Scientist: What part of the target does the binder cover?

Colleague: A positively charged surface on a DUF951 domain-containing protein from unclassified Caldilineaceae. It takes in a loop running through lysine, proline, histidine, alanine and cysteine, an arginine on a strand, and a helix rich in arginine.

Scientist: Here is the target sequence: MKIHDRILVGDVVQMRKPHACGGDVWTVYRVGADIGMDCRTCGRRTMLTRRRFTHRMRRMLERGPEPPAEGQGV

And the starting design, a 74-residue minibinder: SVEITKKVARELVKIYFENGGKLSRSTLKRLIRKLLKEYGVDYDPDFEDQEEYIDYIIQWYEWAIDQYYKKKNQ

The predicted pose of the binder on its target:
Amino acid sequence: MKIHDRILVGDVVQMRKPHACGGDVWTVYRVGADIGMDCRTCGRRTMLTRRRFTHRMRRMLERGPEPPAEGQGV
Amino acid sequence: SVEITKKVARELVKIYFENGGKLSRSTLKRLIRKLLKEYGVDYDPDFEDQEEYIDYIIQWYEWAIDQYYKKKNQ
């Protein structure tokens, strides 16, 4: 699936393991060397490597805004 | 599993309070490794490695302590 290969700020995902608050839905707030995500239930923030994030992701619930494609006017 | 995670976290919370509300992170990790070995559970396929699983268990431990103090909040 295309969404497994890309991670965008604003992505809302369901994880395979619940957070200790009981929630399993997170919003991505940072994409860099690691993926920062907010628990939608309690607001706790955590960081995962891209590899750990993709391994723990059960499904995409909502796609964040796509960054603009680079124009190819040339 | 979540069941094992909850059990280990509860045992760690007991130790935390028995030690006067103190437990270093290095001591936590040592205790978790010992408990996982005693339970015969040193791998969970939803995690990349044992270090990630240990970090997940610590999250449950910390959350349980936070909830305790919220209920006792003066």

How do they fit together?

Colleague: Every structure and outcome here is a computed prediction, with no experimental check. The binder's loop from Asp44 to Asp49 meets the target's Arg16, Lys17, Arg51, Arg52 and His55. Its third helix runs from the target's Arg52 and Arg56, along Pro18 to Cys21, to Arg44. Each step is compared with the parent, the best design so far.

Scientist: The first step pairs p.Val2Tyr, in the binder's first helix, with p.Pro45Asn in its loop. What happens?

Colleague: Predicted binding is weaker, so the parent stays. Tyr2 rests on the target's Pro18 as valine does, and Asn45 keeps the backbone hydrogen bond to the target's His55. Farther away, the binder's Trp60 loses contact with the target's His19. That may contribute, but neither swap can be singled out.

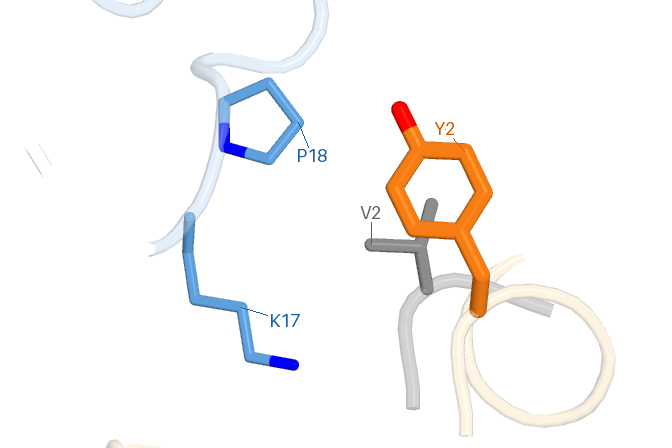
The p.Val2Tyr swap near target Lys17 and Pro18, with the old side chain gray, the new one orange and target residues blue. In every panel, a dashed line is a polar contact in that particular model; the text follows the consensus of the predictions, so the two can differ.

Scientist: What about p.Gln59Glu with p.Trp63Tyr, both in the third helix?

Colleague: Predicted affinity is higher, and this becomes the parent. Gln59 only grazes the target's Ala20, whereas Glu59 packs against the target's His19 and Arg44, hydrogen bonding to the first and forming a salt bridge with the second. Tyr63 covers the target's His19, Ala20 and Cys21 just as tryptophan does. An acid beside an arginine is a plausible source of the gain, though the swaps come together.

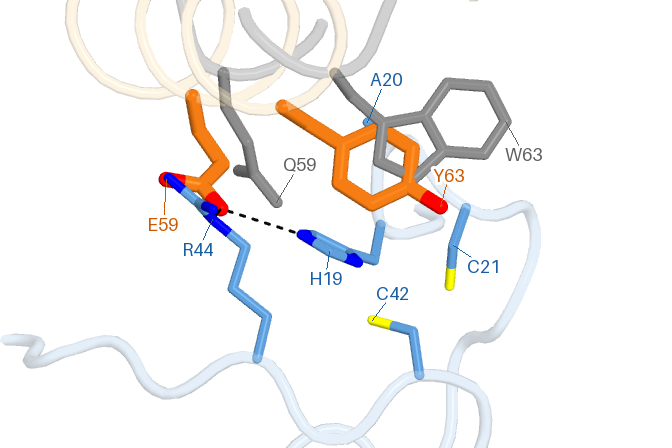
The p.Trp63Tyr and p.Gln59Glu swaps beside target His19, Ala20, Cys21, Cys42 and Arg44.

Scientist: And p.Asp46Glu with p.Glu59Tyr?

Colleague: Predicted binding is much weaker, and both are dropped. In the parent, Asp46 lies against the target's Arg16 and pairs with its Lys17, while Glu59 pairs with its Arg44. One swap lengthens an acid and the other replaces an acid with a bulky ring. The variant has no reliable placement on the target, so there are no new contacts to interpret.

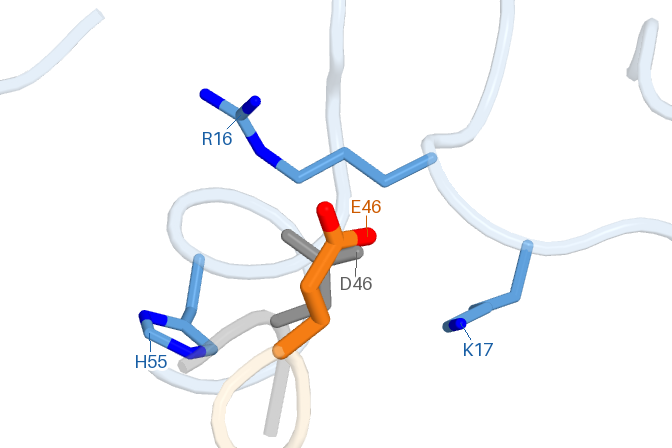
The p.Asp46Glu swap with target Arg16, Lys17 and His55.

Scientist: Suppose the only swap is p.Tyr63Phe.

Colleague: Predicted affinity is essentially unchanged, and the parent keeps tyrosine. Phe63 covers the same target residues, His19 to Cys21, and also touches the target's Arg44. The ring appears to do the work here, with little need for the hydroxyl.

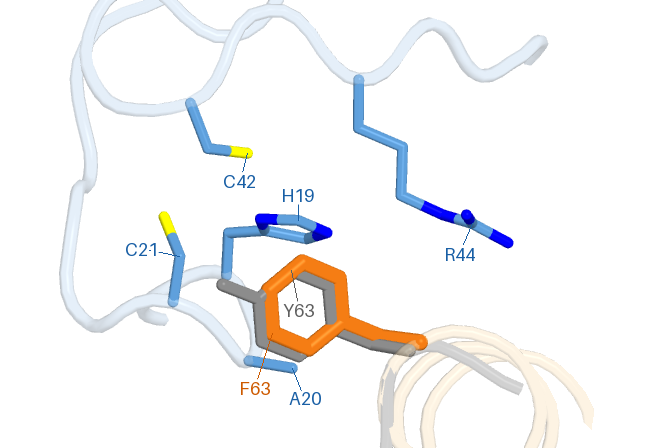
The p.Tyr63Phe swap beside target His19, Ala20, Cys21, Cys42 and Arg44.

Scientist: How does p.Phe47Tyr fare, in the binder's loop?

Colleague: Predicted binding is far weaker, so phenylalanine stays. Phe47 packs against the target's Lys17, but Tyr47 leaves it and only brushes the target's His55. The binder's Glu52 gains a salt bridge to the target's Arg52 while losing its packing on Arg56. Perhaps the hydroxyl is hard to accommodate where a plain ring lies along lysine's carbon chain.

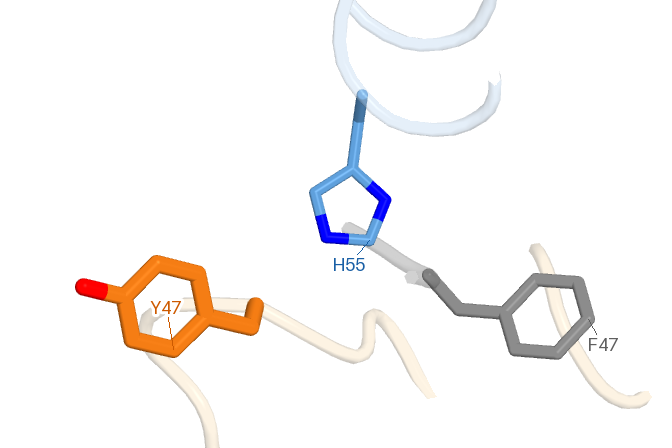
The p.Phe47Tyr swap near target His55, with the old binder laid onto the new pose.

Scientist: Next comes p.Asp55Glu with p.Trp60Met, in the third helix.

Colleague: That lowers predicted affinity, and neither is kept. Either acid at 55 forms a salt bridge with the target's Arg52. Trp60, however, covers the target's His19 and Ala20, and Met60 reaches only Ala20. The binder's Glu59 also loses its packing on His19 and its bridge to the target's Arg44, and Val2 leaves the target's Pro18. A flexible methionine may support this patch less well than a flat ring, although the other swap could contribute.

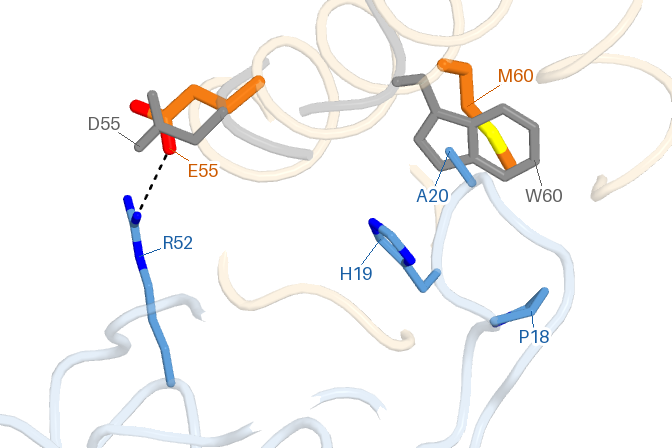
The p.Trp60Met and p.Asp55Glu swaps with target Pro18, His19, Ala20 and Arg52.

Scientist: What do p.Pro45His and p.Glu52Asp do?

Colleague: They give stronger predicted binding and a new parent. Glu52, in the third helix, packs on the target's Arg52 and Arg56 but bridges only to Arg56. The shorter Asp52 bridges to both and adds a backbone hydrogen bond with Arg56. His45 makes only glancing contact with the target's His55, losing the backbone bond there, as does the binder's Asp46. Meanwhile the binder's Asp44 settles against the target's Lys17, and Glu48 against its Arg52 and His55. The short acid may fit the arginine pair better, but the credit cannot be divided.

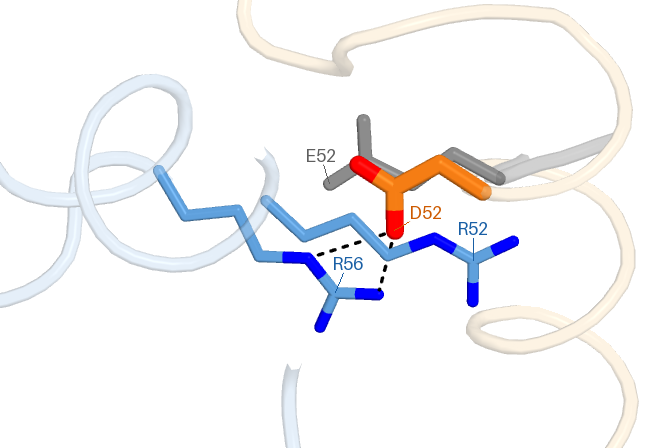
The p.Glu52Asp swap with target Arg52 and Arg56.

Scientist: Would another acid in that helix suit the target, with p.Tyr56Glu?

Colleague: Predicted affinity falls sharply, and the swap is discarded. Tyr56 packs against the target's Lys17 and Arg56 and hydrogen bonds to the backbone of its Pro18. With glutamate, no dependable binding pose emerges. Complementary charge apparently cannot replace a broad ring whose hydroxyl can donate a hydrogen bond.

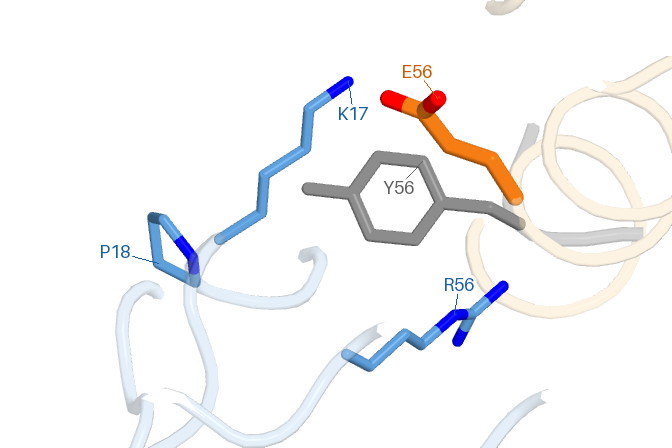
The p.Tyr56Glu swap with target Lys17, Pro18 and Arg56.

Scientist: How about p.Phe47Tyr on this parent, together with p.Glu62Lys?

Colleague: Predicted binding is much weaker, and the parent stands. This time Tyr47 keeps phenylalanine's contacts with the target's Lys17 and Arg56, and lysine at 62, like glutamate, hardly reaches the target's Arg44. Packing is lost elsewhere, between the binder's Asp44, Tyr56 and Glu59 and the target's Lys17, Arg56 and His19, respectively. Lys62 brings positive charge near an arginine, but Tyr47 is costly even alone, so the charge need not be the cause.

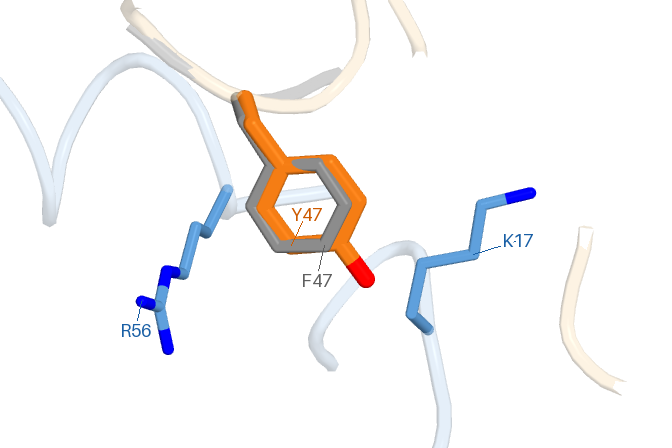
The p.Phe47Tyr swap with target Lys17 and Arg56.

Scientist: What does p.Tyr63His give?

Colleague: Lower predicted affinity, so tyrosine remains. His63 still touches the target's Ala20 and Cys21 but no longer its His19. The binder's Glu48 also loses its bridge to the target's Arg52, and Asp44 and Asp52 each lose a contact. Tryptophan, tyrosine and phenylalanine all span this patch, which suggests histidine is too small or too polar.

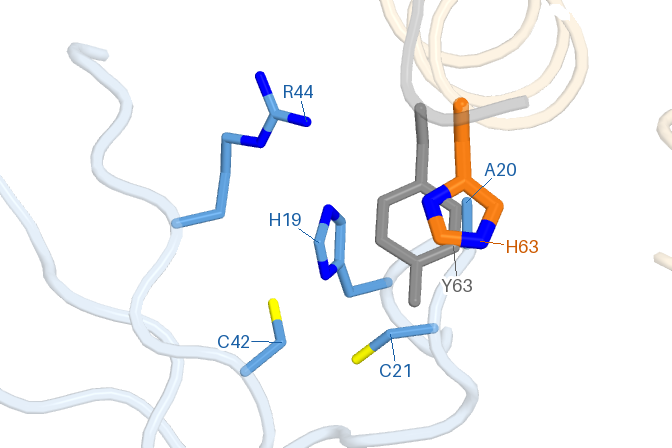
The p.Tyr63His swap beside target His19, Ala20, Cys21, Cys42 and Arg44.

Scientist: Take p.Asp44Glu and p.Glu48Asn, both in the loop.

Colleague: Predicted binding stays about level, and the parent is retained. Asp44 pairs with the target's Lys17, while Glu44 finds no lasting partner. Asn48 gives up glutamate's bridges to the target's Arg51 and Arg52, but still packs on Arg51 and His55 and gains a hydrogen bond to His55. Those bridges seem dispensable, unless the new bond makes up for them.

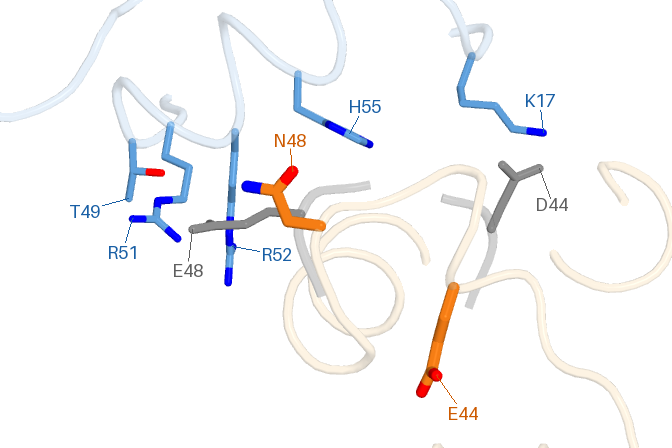
The p.Glu48Asn and p.Asp44Glu swaps with target Lys17, Thr49, Arg51, Arg52 and His55.

Scientist: And between those positions, p.Asp46Tyr with p.Phe47Gln?

Colleague: Predicted affinity is far lower, and neither goes forward. Asp46 and Phe47 both press on the target's Lys17, one supplying opposite charge and the other a nonpolar face. Neither replacement holds on to the target, and the binder's Asp44 lets go of Lys17 too. A new bridge from the binder's Glu59 to the target's Arg56 evidently does not compensate.

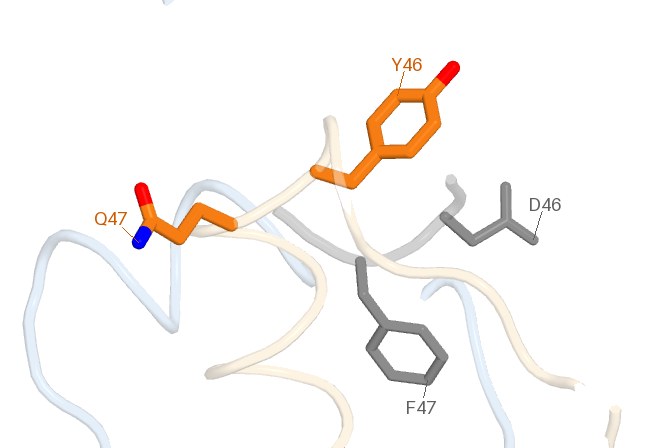
The p.Asp46Tyr and p.Phe47Gln swaps, with the old binder laid onto the new pose and no target residues drawn.

Scientist: What if p.Asp52Glu and p.Glu59Gln restore two starting residues?

Colleague: Predicted binding weakens greatly, so the parent is unchanged. Glu52 still bridges to the target's Arg52 and Arg56, though without the backbone bond. Gln59 loses both the hydrogen bond to the target's His19 and the bridge to its Arg44, merely skimming Ala20 and Arg44. This fits a need for the acid at 59, but the two reversions are not separated.

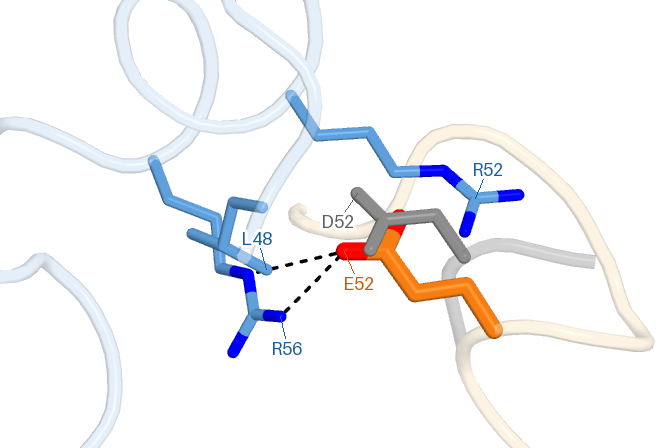
The p.Asp52Glu swap with target Leu48, Arg52 and Arg56.

Scientist: How does p.Trp60Phe do alone?

Colleague: Predicted affinity rises, and it becomes the parent. Phe60 covers the target's His19 and Ala20 as tryptophan does. The binder's His45 and Phe47 gain backbone hydrogen bonds with the target's His55, while Asp44, Glu48 and Asp52 each lose a contact. The smaller ring may let the binder seat differently, but the local contacts do not explain the gain.

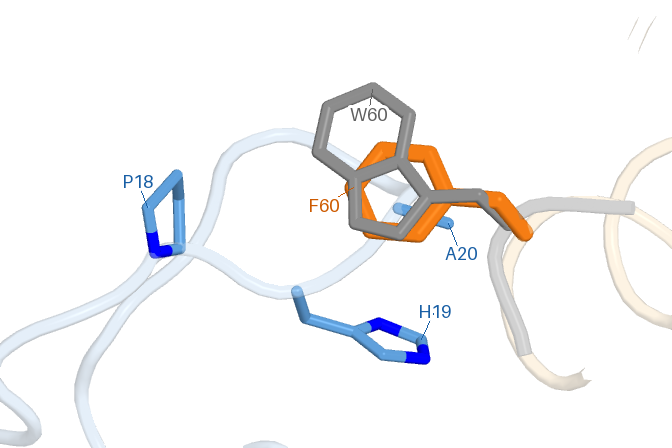
The p.Trp60Phe swap with target Pro18, His19 and Ala20.

Scientist: Consider p.Asp46Glu with p.Tyr56His.

Colleague: The result is much weaker predicted binding, and both are set aside. Glu46 keeps the bridge to the target's Lys17 but loses its Arg16. His56 only skims the target's Lys17 and Pro18, without tyrosine's packing or its bond to the Pro18 backbone. Histidine probably lacks the reach, though the longer acid may also cost something.

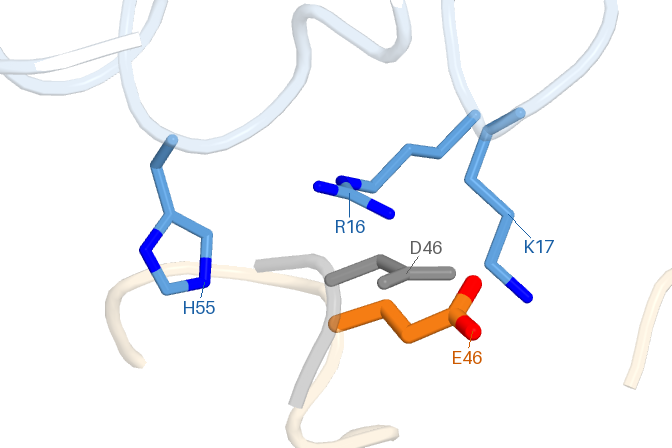
The p.Asp46Glu swap with target Arg16, Lys17 and His55.

Scientist: And p.Asp52Lys with p.Tyr56Phe?

Colleague: Predicted affinity drops steeply, and the parent stays. The variant cannot be placed with confidence. Lysine replaces the acid that pairs with the target's Arg52 and Arg56, inviting repulsion, while phenylalanine lacks the hydroxyl for bonding to the target's Pro18 backbone. Either could be responsible.

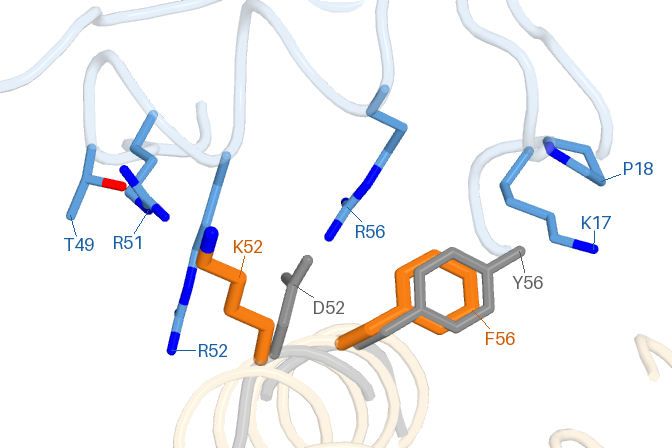
The p.Asp52Lys and p.Tyr56Phe swaps laid onto the earlier design's pose, with target Lys17, Pro18, Thr49, Arg51, Arg52 and Arg56.

Scientist: Which design comes out best overall?

Colleague: The one carrying p.Pro45His, p.Glu52Asp, p.Gln59Glu, p.Trp60Phe and p.Trp63Tyr. Its predicted binding is far stronger than the starting design's, and its interface is modelled with confidence.

Its sequence is: SVEITKKVARELVKIYFENGGKLSRSTLKRLIRKLLKEYGVDYDHDFEDQEDYIDYIIEFYEYAIDQYYKKKNQ

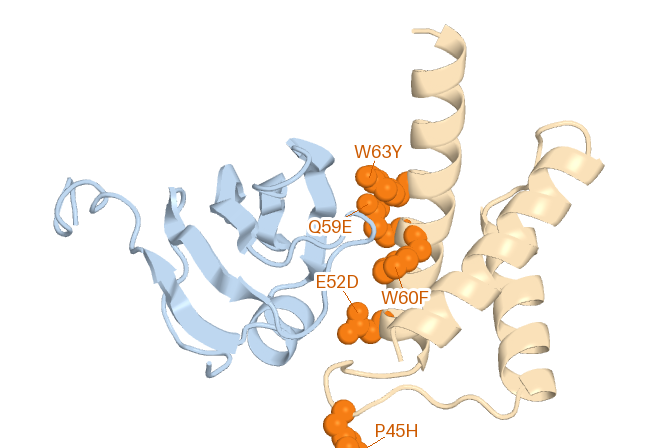
The final complex, with the target pale blue, the binder pale orange and side chains that differ from the start as orange spheres.

Scientist: So what does this target want from a binder?

Colleague: The predictions favor well-placed acids around an aromatic core. The binder's Asp46 meets the target's Lys17, Asp52 its Arg52 and Arg56, and Glu59 its His19 and Arg44, although each of these is changed only in paired swaps. The acids at 44 and 48 look more negotiable.

Among the rings, the predictions favor Phe47 against the target's Lys17, Tyr56 reaching the Pro18 backbone, phenylalanine over tryptophan at 60, and tyrosine or phenylalanine at 63 across His19 to Cys21. They argue against tyrosine at 47, glutamate at 56 and histidine at 63. Less certainly, they also discourage lysine near the target's arginines, methionine at 60 and losing the acid at 46 or 59.